The surface covered by this antibody Fv, on a lipoprotein from Enterobacterales, ran from the end of a helix through the following loop and onto nearby strands, mixing hydrophobic side chains with charged ones.

Target sequence: MKRTILLVLITASLLLAGCGEKTPKCGSDDAKKLVVDIARKTIEKAMTLDKDVRITVENVRTISHESGLDVYQCAADLTFTKPGLKNSLPITYRVQKTDEGKGLFYINVSGL

Starting Fv: VH: QITLKESGPTLVKPTQTLTLTCTFSGFSLAGVAVAASWIRQPPGKALEWLASILLLDIKEYNPSLKSRLTVTKDTSKNQVVLTMTNMDPVDTATYYCARIEHRSLAYWGQGTLVTVSS VL: DIQMTQSPSSLSTSVGDRVTITCRASQDISSFLAWYQQKPGKAPKLLIYDASSLQSGVASRFSGSGSGTDFTFTISSLQPEDVATYFCQQEYSFPWTFGQGTKLEIK

Modelled complex:
């Protein structure tokens, strides 16, 4: 987007805080929580989904890790659970850092 | 062009089981986010939601009628089926199927009047 | 269950008039409210979804507003073909519930 003196100062602070901050792995709690949040929001735009329907990310597999860009390609099962029901939907998702801040990451989910 | 059509008996005797079929045309029920509902309207009265079938065969039923209702989906026939047991004259109504889009009942069948009497 | 209370139950007005129908939910339903039109012997037709979004193919004289518990449906200039019963419906949680309807007639 735009480059400012503030961005340069933030970049210098990130170097002090650790250049080693890495993209969350496919199976990390942070990645799974965001995948669930994205999935629920996407589905709720299309249909009413009551709170008693629990959504979890299961059977996580790392398909690839682009080490130069620190990008993960992931596959998993998105499992829907309520009393008397447990069904899964195969999904893929891509995990990468954002340019906008320390520790922020972006997930794109496919299969919904 | 998406269309829905209800089919089934128009006259049912008390205590019998009603089975209604909703056939979809111009749209496939095999999609991931596909959802459908059954709604009824007694003559001159408000609409009453009966059941919905959501993604991954998630089903929701009107709790006042839950013990009497079953909704199923047959993607190979592009149909949604409602079964309602122990019919009573108070169940006389026009029965509609509808497709859910944007959380709402965006496409409706023409409806079928089911009369329950001896 | 979430009760939907519509007002008025019936309304008679003139072609060209502005029509306002209200709907109150018994609890906060965010913006998850739809409006339907139903003519005698016909299935309901979706007009407004998500409180204020106009369904494709619906005339622009129809509009909706509100959030939370209080919602308003407006016809900016009534046309002869708008004679119908109008229903609100909450789409927030199951069981889905409908308002009792507002019968709209032309004087």

All structures and binding changes described here came from computation, not from experiment. Numbering is sequential along each chain. Binder residues are marked VH or VL, and unmarked residues belong to the target. Each round was compared with the incumbent, the best design up to that point.

The first round tried VH Leu56Thr/Ile58Phe, and predicted binding was far weaker. Both original CDR-H2 residues had rested on Phe80, with VH Leu56 also reaching Ser88 and Leu89, and VH Ile58 reaching Leu85. The variant could not be placed reliably, perhaps because a small polar group and a rigid ring together fitted these hydrophobic strands poorly.

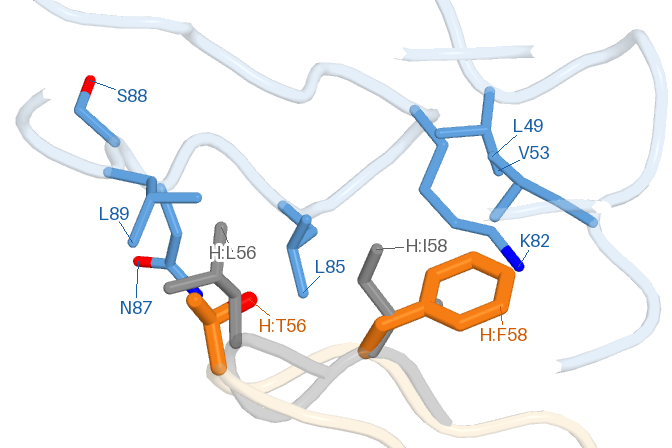
VH Leu56Thr/Ile58Phe on the earlier pose, with old side chains gray, new ones orange and target residues, including Leu85, Asn87 and Leu89, blue. Each close-up shows one of several predicted models, with close polar atoms joined by dashes; the discussion ignores those that don't recur across predictions.

With VH Ile58Ser and VL Ser93Gln, computed binding went down steeply. VL Ser93 had only grazed Thr48 and Asp50, whereas VH Ile58 had covered Phe80 and Leu85. Serine offers little nonpolar surface for that job, although no dependable pose emerged to apportion blame.

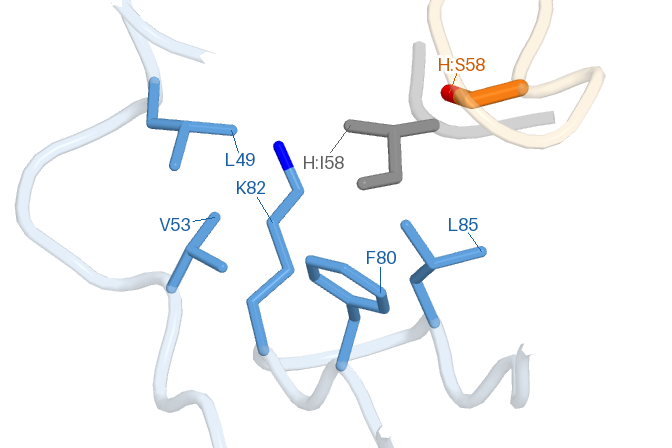
VH Ile58Ser near Phe80, Lys82 and Leu85.

Pairing VH Leu55Tyr with VL Trp96Tyr was predicted to be very harmful. VH Leu55 had nestled among Ile43, Met47 and Phe80, while VL Trp96 had lain against Thr48 and hydrogen-bonded to it. The new arrangement was uncertain, but a tyrosine may have crowded the leucine's nonpolar niche.

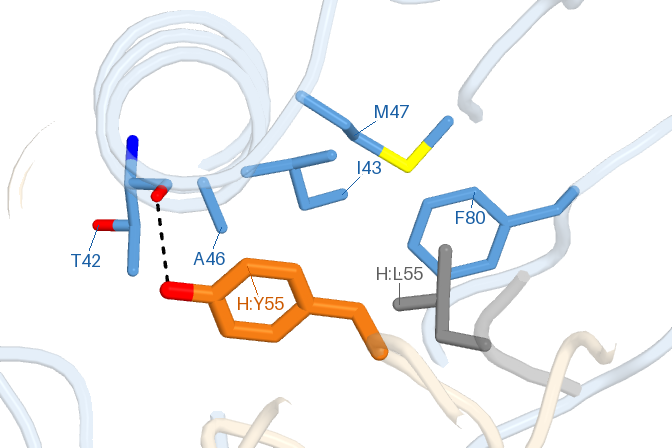
VH Leu55Tyr among Ile43, Met47 and Phe80.

Next came VH Ile58Met/Arg103Tyr, which made predicted binding much weaker. In CDR-H3, VH Arg103 had hydrogen-bonded to Thr48 and the backbones of Glu44 and Ala46, besides leaning on Met47. The swaps thus altered the hold on the helix end and the strands at once, and no convincing complex remained.

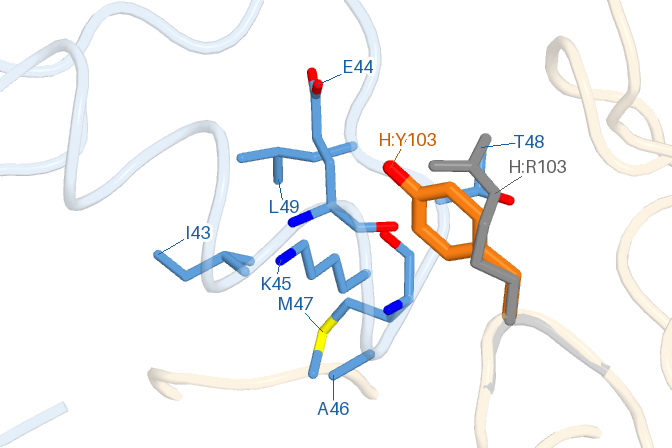
VH Arg103Tyr on the earlier pose, beside Glu44, Ala46, Met47 and Thr48.

VH Ala33Val/Leu54Pro sent computed binding sharply down. VH Leu54 had pressed against Met47, which VH Ala33 scarcely reached. Proline restricts the backbone and could have distorted CDR-H2, though the model was too uncertain to show this.

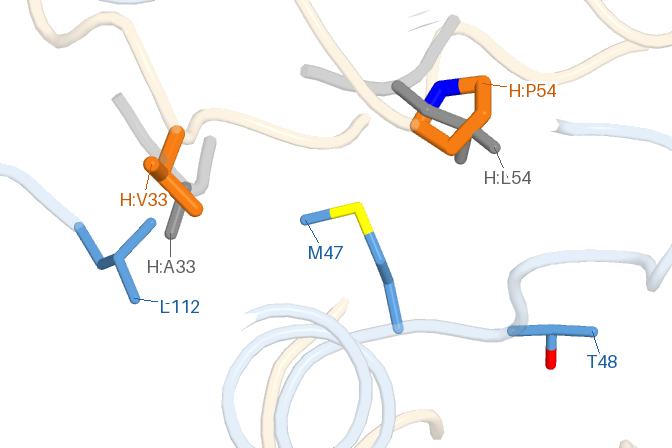
VH Ala33Val/Leu54Pro on the earlier pose, near Met47, Thr48 and Leu112.

The round combining VH Val32Ile and VL Phe94Ser gave far weaker predicted binding. VH Val32 had made no consistent contact, but the VL Phe94 ring had covered Thr48 and Asp50. Losing that cover was a plausible, unproven reason why the variant found no settled position.

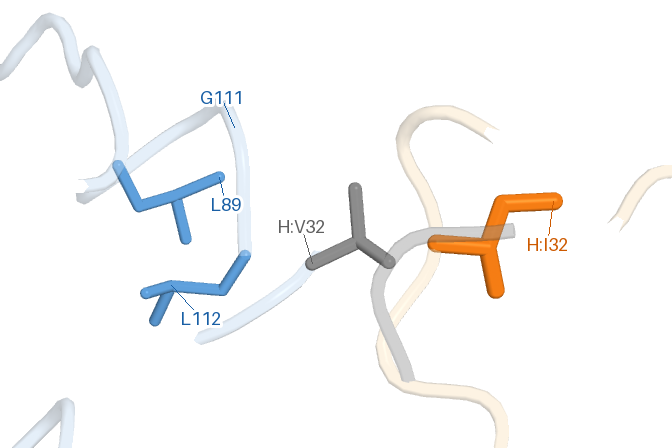
VH Val32Ile near Leu89, Gly111 and Leu112.

VH Leu54Trp with VL Trp96Asn was predicted to do great harm. One swap put a bulky ring where leucine had met Met47, and the other removed a ring from Thr48. Crowding at one site and a gap at the other were both possible, with no trustworthy structure to decide.

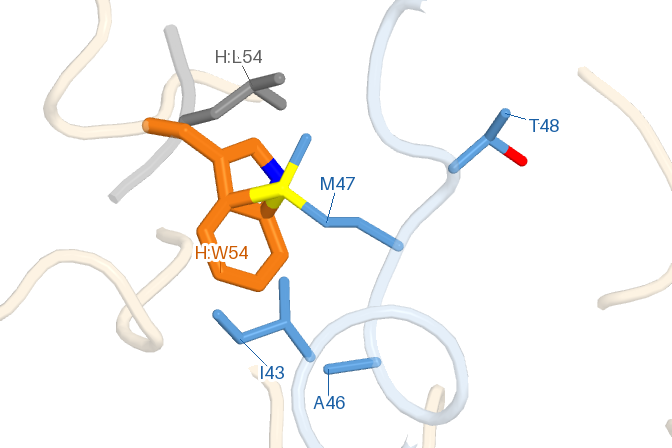
VH Leu54Trp beside Ile43, Ala46, Met47 and Thr48.

After VH Ile58Trp/Glu60Arg, computed binding fell a long way. VH Glu60 had formed a salt bridge with Lys82 while sitting near the like charges of Asp50 and Asp52. Arginine might suit the aspartates but would forfeit the bridge, and tryptophan may have been too large beside Phe80. The pose was unresolved, and the starting design remained the incumbent.

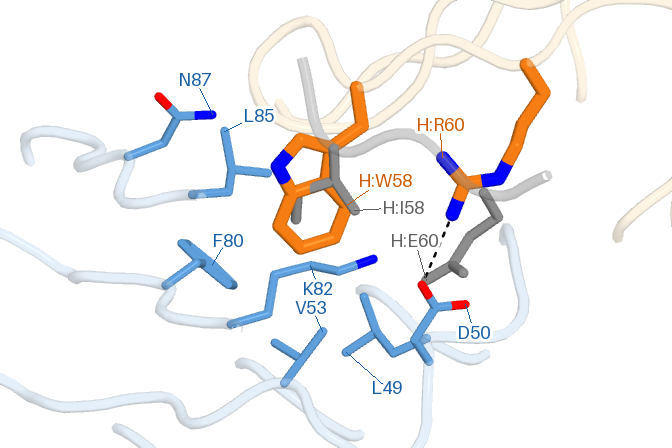
VH Ile58Trp/Glu60Arg near Asp50, Phe80, Lys82 and Leu85.

With VH His102Lys and VL Phe94Tyr, predicted binding was stronger. VL Tyr94 kept a ring against Thr48 and added a hydrogen bond to its backbone, something phenylalanine's side chain cannot do. VH His102 had only brushed Lys45 and Ala46, whereas the lysine made a backbone-to-backbone hydrogen bond with Ala46. Either gain could have outweighed the lost contact between VH Ile58 and Leu85. Both swaps were carried forward.

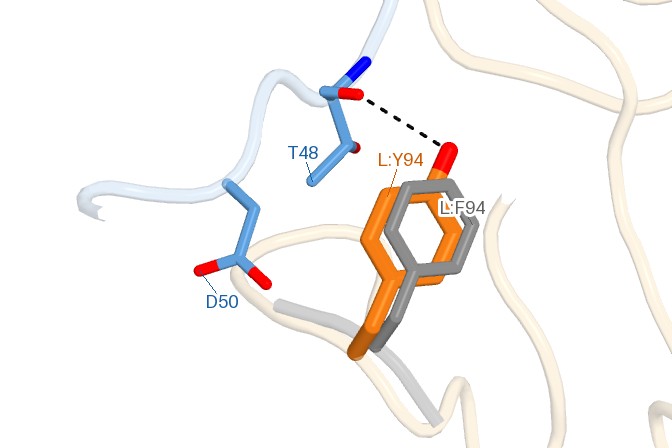
VL Phe94Tyr beside Thr48 and Asp50.

On the new incumbent, VH Leu54Glu and VL Tyr92Leu were predicted to be highly harmful. VL Tyr92 had hardly touched Thr48, while VH Leu54 had been a nonpolar partner for Met47. Burying a charge against methionine is costly, which may explain the lack of a credible pose.

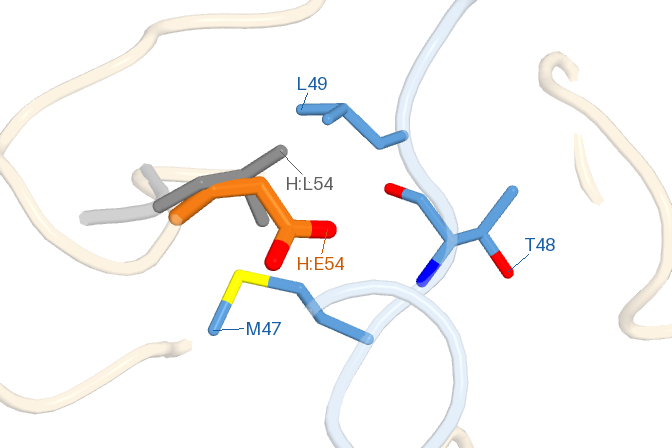
VH Leu54Glu on the earlier pose, near Met47, Thr48 and Leu49.

VH Lys59Asp with VL Glu91Asn left computed binding essentially unchanged. Before and after, the VH residue hydrogen-bonded to Lys82 and the VL residue to Thr48, each through its own backbone, which probably made these side chains replaceable. VH Ile58 regained Leu85, but the swaps were not kept.

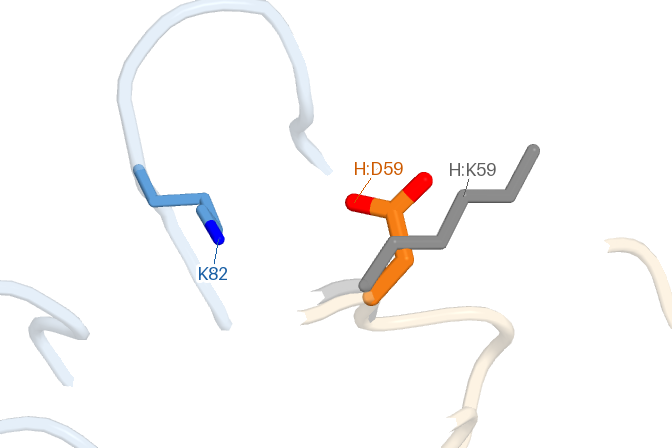
VH Lys59Asp beside Lys82.

For VH Leu54Asp and VL Glu91Tyr, predicted binding was far weaker. An acid again replaced the leucine facing Met47, and a large ring arrived where the VL backbone had bonded to Thr48. No clear binding mode emerged. Every replacement of VH Leu54 had fared badly, suggesting a need for leucine, though each had a companion swap.

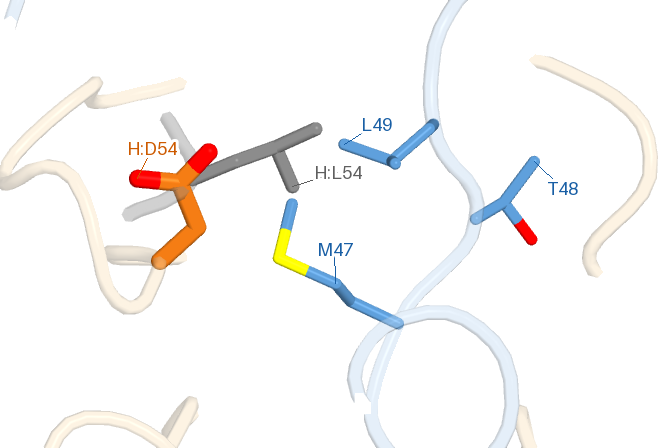
VH Leu54Asp near Met47, Thr48 and Leu49.

The next round tried VH Glu60Tyr and VL Glu91Thr, and computed binding went up. VH Tyr60 gave up the Lys82 salt bridge but lay against Asp50 and Asp52, hydrogen-bonding to the former's backbone and to the latter. A neutral donor probably suited this acidic loop better than another negative charge. VL Thr91 preserved the backbone bond to Thr48. Elsewhere, VH Val32 reached Leu112 and VH Ile58 gained Leu49 and Leu85, while VH Arg103 lost its hydrogen bond to Thr48. The pair joined the incumbent.

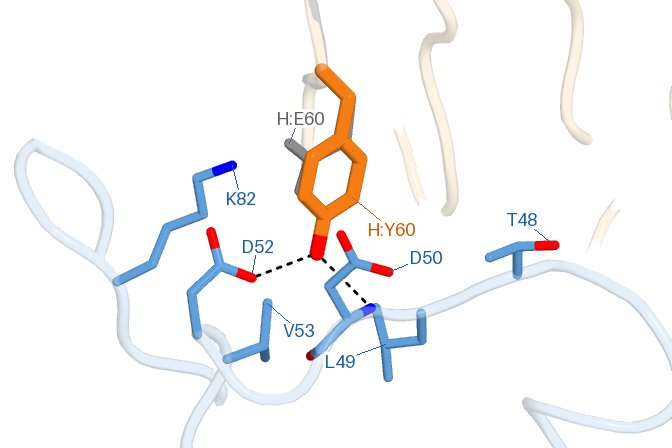
VH Glu60Tyr near Asp50, Asp52 and Lys82, with the old binder laid onto the new pose.

VH Ile100Leu together with VL Tyr94Thr weakened predicted binding greatly. VH Ile100 had touched Met47, and VL Tyr94 had both covered and hydrogen-bonded to Thr48 and Asp50. Threonine lacks the ring's reach, a likely cost, although the variant's placement was too doubtful to exclude an effect of the leucine.

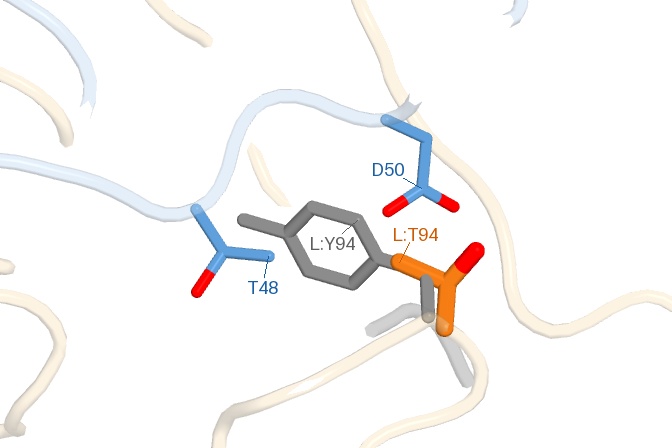
VL Tyr94Thr on the earlier pose, beside Thr48 and Asp50.

Combining VH Ala33Leu with VL Trp96Leu was predicted to be helpful. Where alanine had barely reached Met47, VH Leu33 spanned Ile43, Met47 and Leu112, apparently filling unused hydrophobic space. VL Leu96 stayed against Thr48 without tryptophan's hydrogen bond, and VH Arg103 no longer packed against that threonine. The added nonpolar contact may have more than repaid those losses, and both swaps were retained.

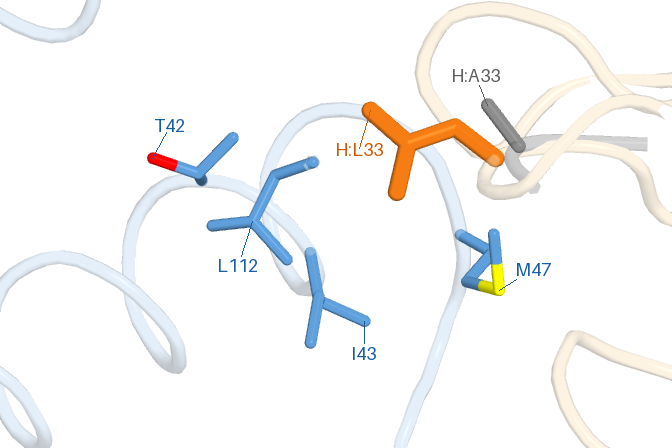
VH Ala33Leu among Ile43, Met47 and Leu112.

With VH Ile100His and VL Tyr94Leu, computed binding went down. VH His100 still met Met47, and VL Leu94 still covered Thr48 and Asp50 but without the tyrosine's hydrogen bonds. VH Leu33 also lost Met47, VH Ile58 lost Val53, and VH Tyr60 lost its bond to Asp52. New backbone bonds from CDR-H3 to Lys45 and a contact between VH Ser52 and Met47 seemingly did not compensate.

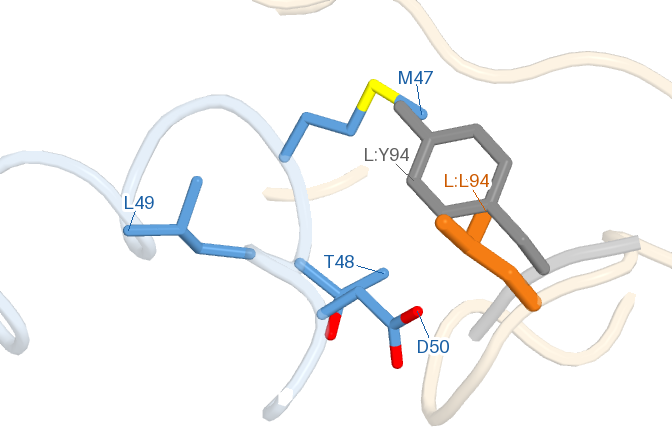
VL Tyr94Leu near Met47, Thr48 and Asp50.

VH Lys59Phe/Arg103Tyr made predicted binding far weaker. VH Lys59 had used only its backbone to bond with Lys82, whereas VH Arg103 had engaged Glu44, Ala46, Met47 and Thr48. Neither variant with tyrosine in place of this arginine yielded a reliable complex, which cast suspicion on that swap without isolating it.

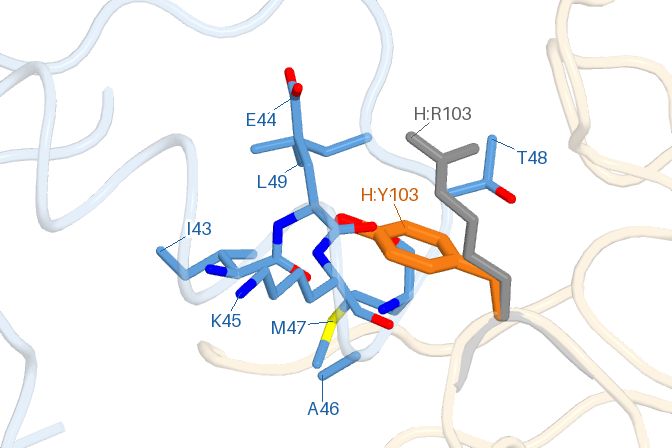
VH Arg103Tyr on the earlier pose, along the target from Ile43 to Leu49.

The best design overall carried VH Ala33Leu/Glu60Tyr/His102Lys and VL Glu91Thr/Phe94Tyr/Trp96Leu. Its interface was modelled with confidence, and its predicted binding was far stronger than that of the start.

Final Fv: VH: QITLKESGPTLVKPTQTLTLTCTFSGFSLAGVLVAASWIRQPPGKALEWLASILLLDIKYYNPSLKSRLTVTKDTSKNQVVLTMTNMDPVDTATYYCARIEKRSLAYWGQGTLVTVSS VL: DIQMTQSPSSLSTSVGDRVTITCRASQDISSFLAWYQQKPGKAPKLLIYDASSLQSGVASRFSGSGSGTDFTFTISSLQPEDVATYFCQQTYSYPLTFGQGTKLEIK

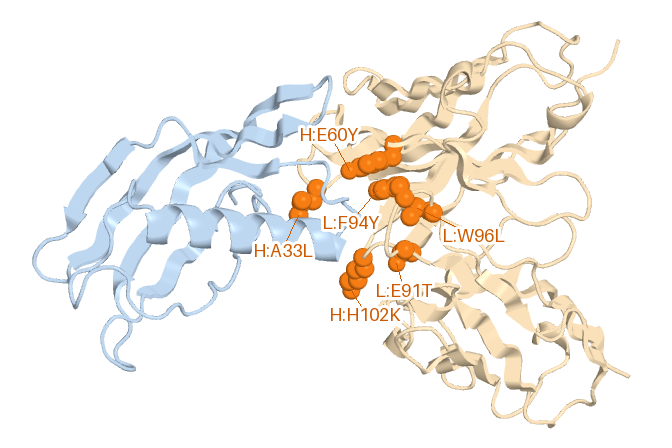
The whole final complex, with the target pale blue, the binder pale orange and side chains differing from the start as orange spheres.

For this target, the predictions favored aliphatic side chains over the hydrophobic patch: VH Leu33, Leu54, Leu55 and Ile100 around Met47, and VH Leu56 and Ile58 against Phe80. Along the polar rim they favored hydrogen-bond donors with reach, namely VH Arg103 at the helix end, VL Tyr94 at Thr48 and VH Tyr60 at Asp50 and Asp52. VH positions 59 and 102 and VL position 91 bonded through backbone and accepted more than one side chain, and leucine sufficed at VL position 96. Since swaps came in pairs, the warnings are inferences, but the predictions disfavored charge or proline at VH position 54, aromatic bulk or small polar groups in place of the CDR-H2 aliphatic residues, and loss of either the ring at VL position 94 or the arginine at VH position 103.